Interviewer: The target is the citrate lyase acyl carrier protein of Pectobacterium carotovorum subsp. carotovorum.

Target sequence: MKIVKESLAGTFESSDLLVKVAPADGKLTVVINSEVMKQFGHQIKQVVNETLAALGVQEGTIIVDDKGALDCVIRARVQSAVLRATDGQQIEWETL

Starting minibinder: QNMMEIYIEIARKRLEKLLKKSKDKKFRKDIKKILKLLESEDNVDKAMFEAGMAGKRHPKRFDEMVKVYVILDFAEHEKELNQ

Computed backbone of the complex, before any changes:
Amino acid sequence: MKIVKESLAGTFESSDLLVKVAPADGKLTVVINSEVMKQFGHQIKQVVNETLAALGVQEGTIIVDDKGALDCVIRARVQSAVLRATDGQQIEWETL
Amino acid sequence: QNMMEIYIEIARKRLEKLLKKSKDKKFRKDIKKILKLLESEDNVDKAMFEAGMAGKRHPKRFDEMVKVYVILDFAEHEKELNQ
């Protein structure tokens, strides 16, 4: 799927994350900031990149500001931000 | 049309299916807690927290809890953005 507009998901709360996505043609840029970057940065990057790959996102800017979120929450917030940034697509909840 | 209510109902139907399929008492307890919270639109954020915790506690249910979380994220978004 393609990011065609700006979108935001999540909060600044502890144990949550804020995800912003924006269009960018021909380029995928992922920026990750985390309070636990030194300890969990590799795991956070893996979850974010796996989520983007599963959604078929090949272009865009994804900015993540993590406050110690669980992997389930990271995946959900990235997916939410991407799904809200698509144009004209109906979400088939049964297939997600 | 109230999109928040629609998203909550979609999440409830998924949770009810998971409850019917599972014999795991701990997982069933987590699902029942989420369903109870979803009786009020004011508790969607708390229901999302519980779905995230259920995904951590029950790794075999991780993907299903992510799906529930995302649906409820859409419900909460509608509340925050004029709907």
């Amino acid at each position: 799927m393609k990011i065609v507009k700006e979108s935001l998901a999540g909060t600044f709360e502890s144990s949550d994350l804020l995800v912003k996505v924006a269009p960018a043609d021909g380029k995928l840029t992922v920026v990750i900031n985390s309070e636990v970057m030194k300890q969990f940065g590799h795991q956070i990057k893996q979850v974010v990149n796996e989520t983007l790959a599963a959604l078929g996102v090949q272009e865009g800017t994804i900015i993540v500001d993590d406050k110690g979120a669980l992997d389930c929450v990271i995946r959900a917030r990235v997916q939410s931000a991407v799904l809200r940034a698509t144009d004209g697509q109906q979400i088939e909840w049964e297939t997600l | 049309q109230n999109m928040m209510e629609i998203y909550i109902e979609i999440a409830r139907k998924r949770l009810e299916k998971l409850l019917k399929k599972s014999k795991d008492k701990k997982f069933r307890k987590d699902i029942k807690k989420i369903l109870k919270l979803l009786e009020s639109e004011d508790n969607v954020d708390k229901a999302m927290f519980e779905a995230g915790m259920a995904g951590k506690r029950h790794p075999k249910r991780f993907d299903e809890m992510v799906k529930v979380y995302v649906i409820l994220d859409f419900a909460e978004h509608e509340k925050e953005l004029n709907q």

Designer: Every structure and binding effect here is a prediction model's presumably sensible estimate, not a measurement.

Interviewer: The first trial changes binder Arg61 to Lys and Asp63 to Lys. What happens?

Designer: Arg61, in a loop, has no steady target contact, while Asp63 on helix 4 forms a salt bridge with target Arg75. Computed binding goes down, so the starting design remains the template, our best so far. Neither lysine finds a partner, and losing the bridge with nothing in return may be the cost.

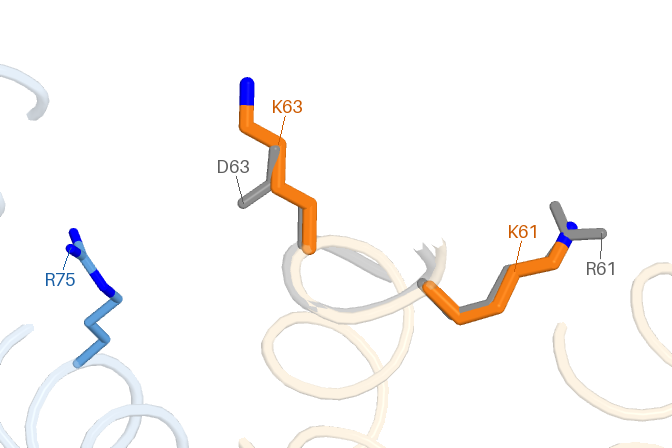
Binder Asp63 to Lys and Arg61 to Lys with target Arg75, showing old side chains in gray, new ones in orange and the target in blue. The close-ups each come from a single predicted structure, whose polar contacts are dashed; only those that persist from model to model count as bonds in the text.

Interviewer: What about binder Val70 to Ile?

Designer: Val70, on helix 4, rests against target Ala76, Gln79 and Trp93. Predicted affinity decreases, and valine stays. Isoleucine keeps those contacts and also reaches target Leu96, but its extra carbon may crowd a snug site.

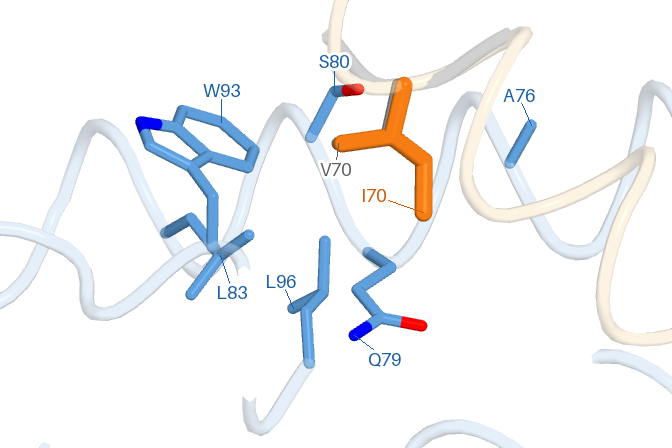
Binder Val70 to Ile among target Ala76, Gln79, Ser80, Leu83, Trp93 and Leu96.

Interviewer: And binder Val66 to Ala with Val70 to Thr?

Designer: Val66 sits a turn before Val70, against target Cys72, Arg75 and Ala76. The pair is predicted to boost binding and enters the template. Ala66 keeps only the contact with Arg75. Thr70 hydrogen-bonds to the target's Gln79 and Ala76 backbone, and lies against its Gln79, Ser80 and Trp93. Threonine offers a hydroxyl at about valine's size, and alanine may let the helix settle, but their effects can't be separated.

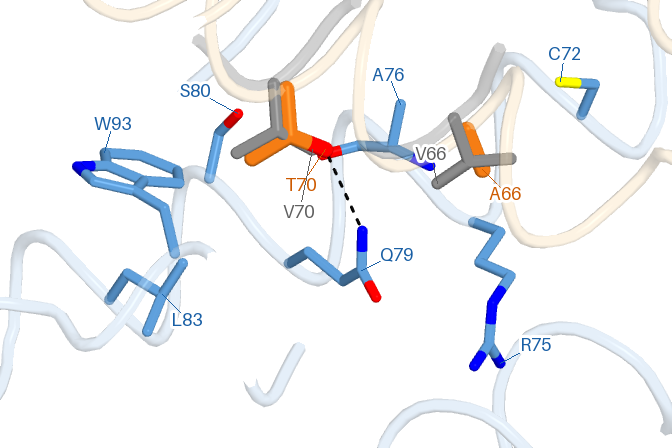
Binder Val66 to Ala and Val70 to Thr, with target residues including Arg75, Ala76, Gln79 and Trp93.

Interviewer: How does binder His77 to Glu fare?

Designer: His77, further along helix 4, leans on target Arg84. Computed binding goes up slightly, and the mutation is kept. Glutamate only grazes Arg84 here, though its negative charge plausibly suits that positive neighbor.

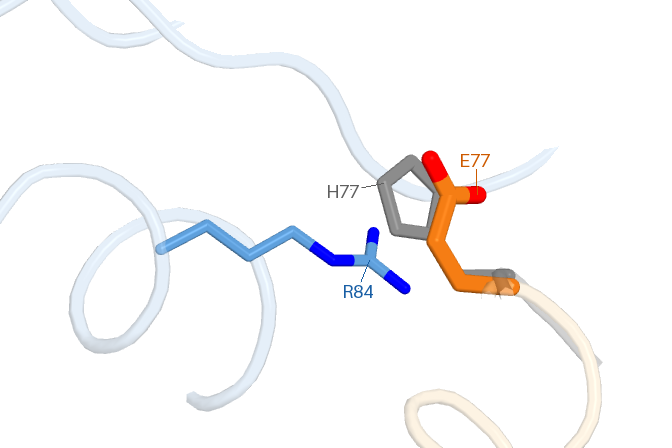
Binder His77 to Glu beside target Arg84.

Interviewer: What about binder Lys32 to Arg with Asp63 to Arg?

Designer: Lys32 on helix 2 has no lasting target contact, and Asp63 pairs with target Arg75. Predicted affinity increases, so both mutations join the template. Arg63 forms a salt bridge with target Glu50 and lies against Arg75 despite their like charges. Binder Ala66 gains contact with target Cys72 and Ala76, while binder Asp73 loses its packing against target Ser80 and a backbone hydrogen bond to Arg84. Finding a new partner, which lysine at 63 did not, is the likeliest explanation, though neither mutation is tested alone.

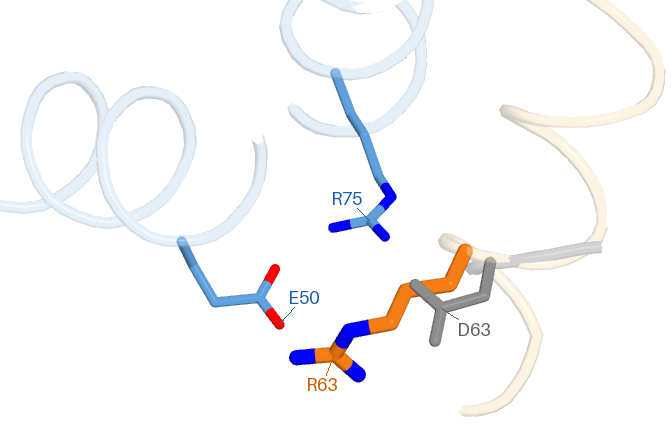
Binder Asp63 to Arg with target Glu50 and Arg75.

Interviewer: And binder Arg28 to Lys with Leu81 to Lys?

Designer: These sit on helices 2 and 4, and neither holds on to the target. Computed binding is about the same, and the template stands. The lysines make no steady contact either, which probably explains it.

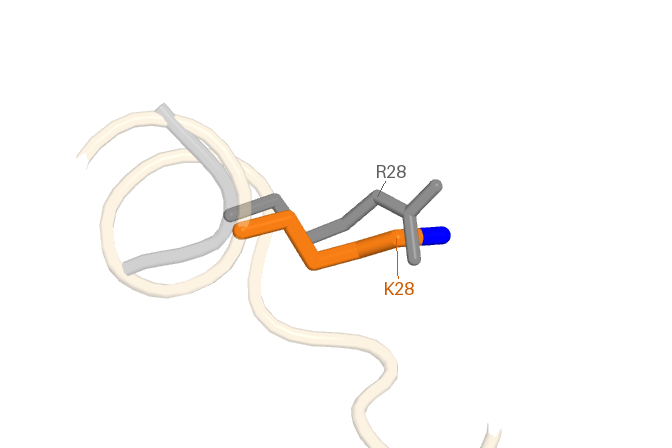
Binder Arg28 to Lys, with no target residue near enough to draw.

Interviewer: What do binder Ile10 to Leu and Phe49 to Tyr do?

Designer: Ile10 on helix 1 touches target Trp93, while Phe49 on helix 3 has no regular target partner. Predicted affinity hardly moves, so neither mutation is kept. Leucine covers Trp93 too, apparently just as well, and Tyr49 stays unengaged.

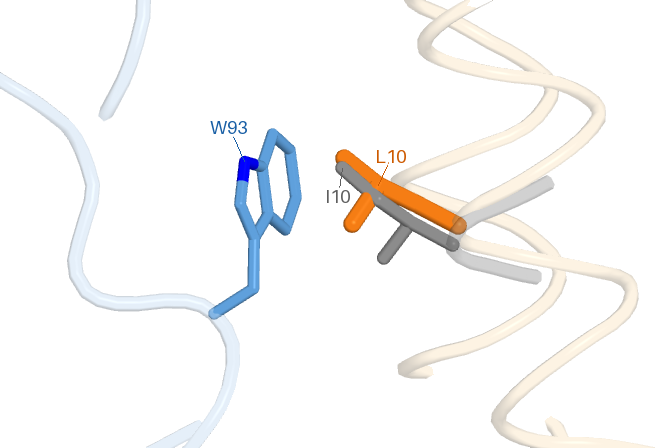
Binder Ile10 to Leu against target Trp93.

Interviewer: How about binder Glu5 to Gln and Lys26 to Ser?

Designer: The originals, on helices 1 and 2, lack stable target contacts. By the model, the variant is about as likely to bind as the template, which stays. The replacements don't engage the target either. Hydrogen bonds appear elsewhere, including one from binder Tyr69 to target Arg77, without evident benefit.

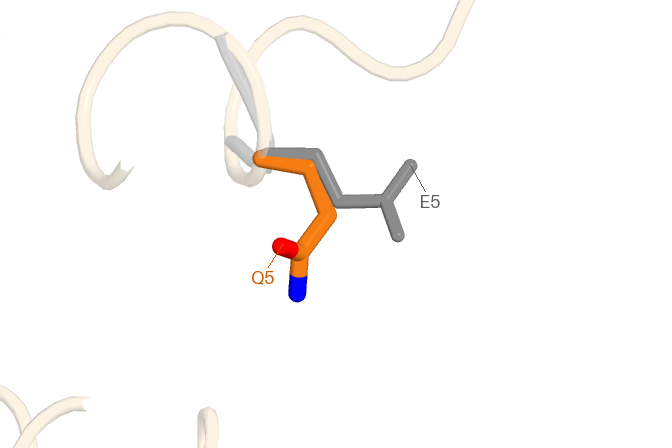
Binder Glu5 to Gln, with no target residue within drawing range.

Interviewer: What if binder Ile10 to Leu comes with Lys17 to Arg?

Designer: Ile10 meets target Trp93, while Lys17, also on helix 1, has no steady partner. Computed binding stays roughly level, and the template is unchanged. Leu10 still meets Trp93, and binder Arg17 and Arg14 both form salt bridges with target Glu94. Losses elsewhere, such as binder Phe74's contact with target Arg84, may offset those gains.

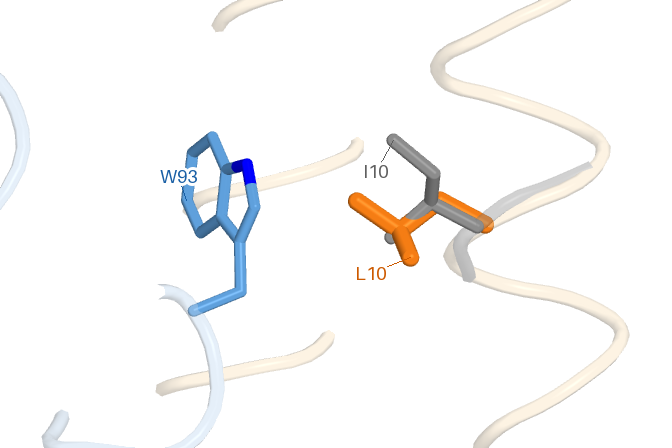
Binder Ile10 to Leu next to target Trp93.

Interviewer: And binder Lys20 to Ser?

Designer: Lys20, on helix 1, makes no consistent target contact. Predicted affinity is essentially unchanged, so lysine remains. Serine makes none either, suggesting the position matters little to the interface.

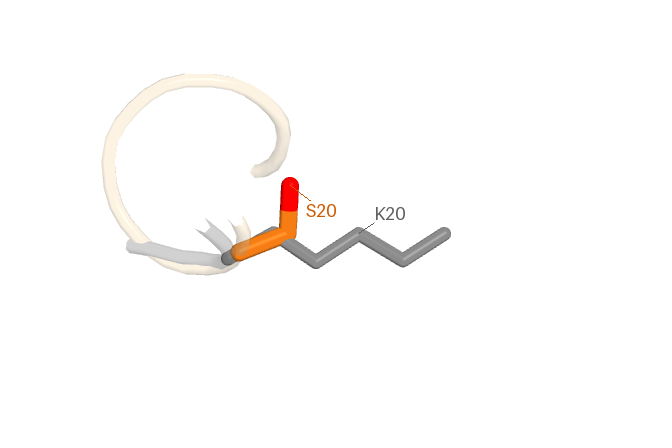
Binder Lys20 to Ser, with no target residue close enough to show.

Interviewer: What happens with binder Gly52 to Trp and Lys56 to Met?

Designer: Both are on helix 3. Gly52 just brushes target Leu70, Cys72 and Val73, and Lys56 rests on that same leucine. Computed binding goes down sharply, and the pair is dropped. The model can't place the binder confidently, so there are no new contacts to trust. Tryptophan may not fit where glycine lies so near the target, though methionine could share the blame.

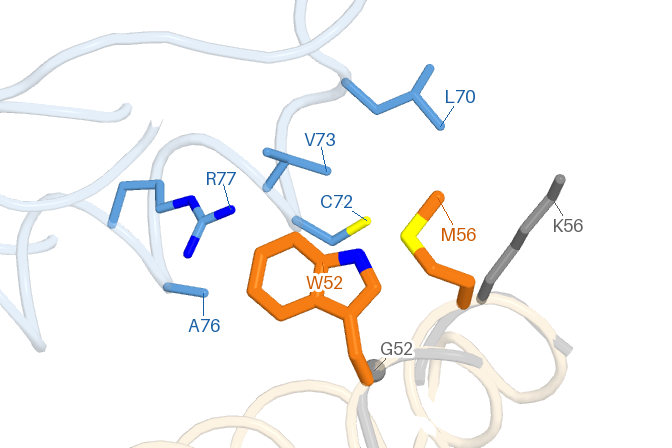
Binder Gly52 to Trp and Lys56 to Met near target Leu70, Cys72 and Val73, with the old binder overlaid on the new pose.

Interviewer: How about binder Ala66 to Thr with Thr70 to Arg?

Designer: Ala66 lies against target Cys72, Arg75 and Ala76, and Thr70 hydrogen-bonds to target Ala76 and Gln79. This variant is far less likely to bind, by the model, so the template holds. No reliable arrangement of the complex emerges. Both side chains grow on a closely packed helix face, which probably forces it away from the target.

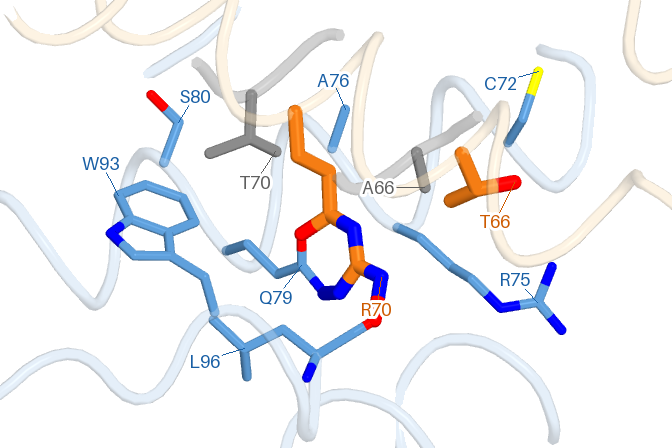
Binder Ala66 to Thr and Thr70 to Arg, with target residues including Cys72, Arg75, Ala76, Gln79 and Trp93.

Interviewer: What does binder Lys67 to Gln do?

Designer: Lys67, on helix 4, touches target Leu96 and hydrogen-bonds to its backbone. There is little change in predicted affinity, and the mutation isn't kept. Glutamine still touches Leu96 but bonds to the backbone of target Glu94. Binder Arg63 trades its bridge to target Glu50 for bonds to the backbone of target Thr95 and Leu96. The target's tail seems to allow comparable alternatives.

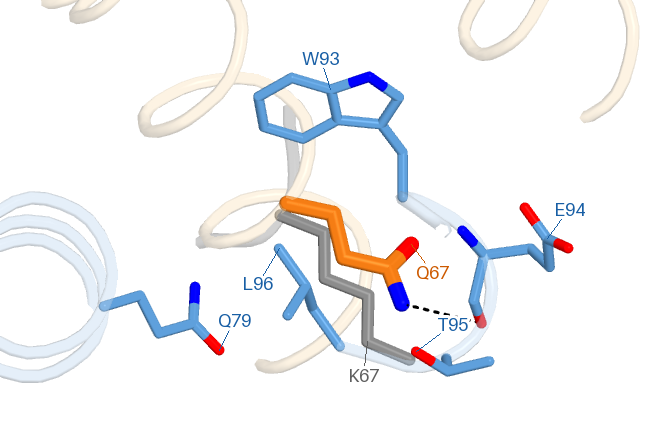
Binder Lys67 to Gln with target Gln79, Trp93, Glu94, Thr95 and Leu96.

Interviewer: And binder Lys67 to Tyr with Phe74 to Met?

Designer: Lys67 holds target Leu96, while Phe74, also on helix 4, nestles among target Leu83, Arg84, Ile91 and Trp93. The pair is predicted to diminish binding greatly and is discarded. Tyr67 touches target Trp93 and Leu96 and bonds to the Trp93 backbone. Met74 doesn't reach Ile91, and binder Arg63 loses its salt bridge. A flexible methionine may fill the pocket less well than a ring, but tyrosine could also be responsible.

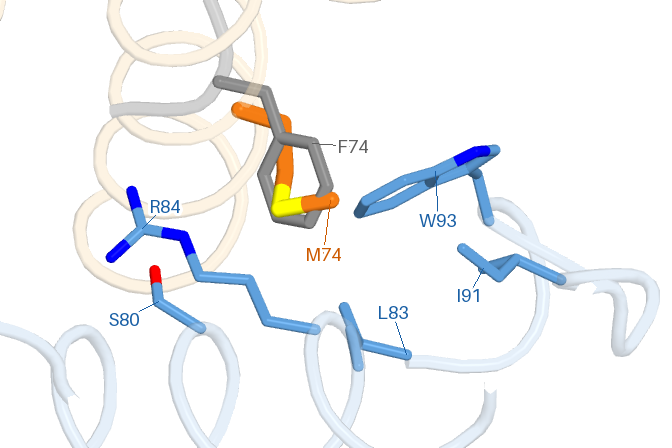
Binder Phe74 to Met among target Ser80, Leu83, Arg84, Ile91 and Trp93.

Interviewer: Which design is best overall?

Designer: The template carrying Lys32 to Arg, Asp63 to Arg, Val66 to Ala, Val70 to Thr and His77 to Glu. Predicted affinity increases greatly over the start, and the interface is confidently modelled, with binder Glu77 now forming a salt bridge to target Arg84.

Final sequence: QNMMEIYIEIARKRLEKLLKKSKDKKFRKDIRKILKLLESEDNVDKAMFEAGMAGKRHPKRFREMAKVYTILDFAEEEKELNQ

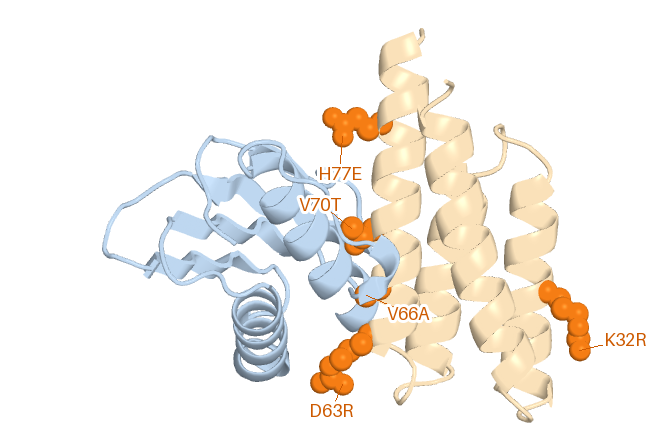
The whole final complex, with the target pale blue, the binder pale orange and side chains that differ from the start as orange spheres.

Interviewer: So what does this target want from a binder?

Designer: The predictions favor an interface carried by helix 4, with small residues at its center: alanine at 66 together with a hydrogen-bonding threonine at 70. Around them, binder Phe62, Tyr69 and Phe74 supply aromatic packing, and binder Tyr7, Ile10 and Ile71 cover target Trp93. They also favor acidic residues at binder 73 and 77, facing the target's Arg77 and Arg84 patch, and an arginine at binder 63 that reaches target Glu50. Binder position 67 accepts lysine or glutamine to bond with the target's tail.

They disfavor added bulk at binder 70, alone or with 66, as well as Trp52 with Met56 and Tyr67 with Met74. Mutations made only away from the interface change little, and extra contacts alone don't ensure that computed binding goes up.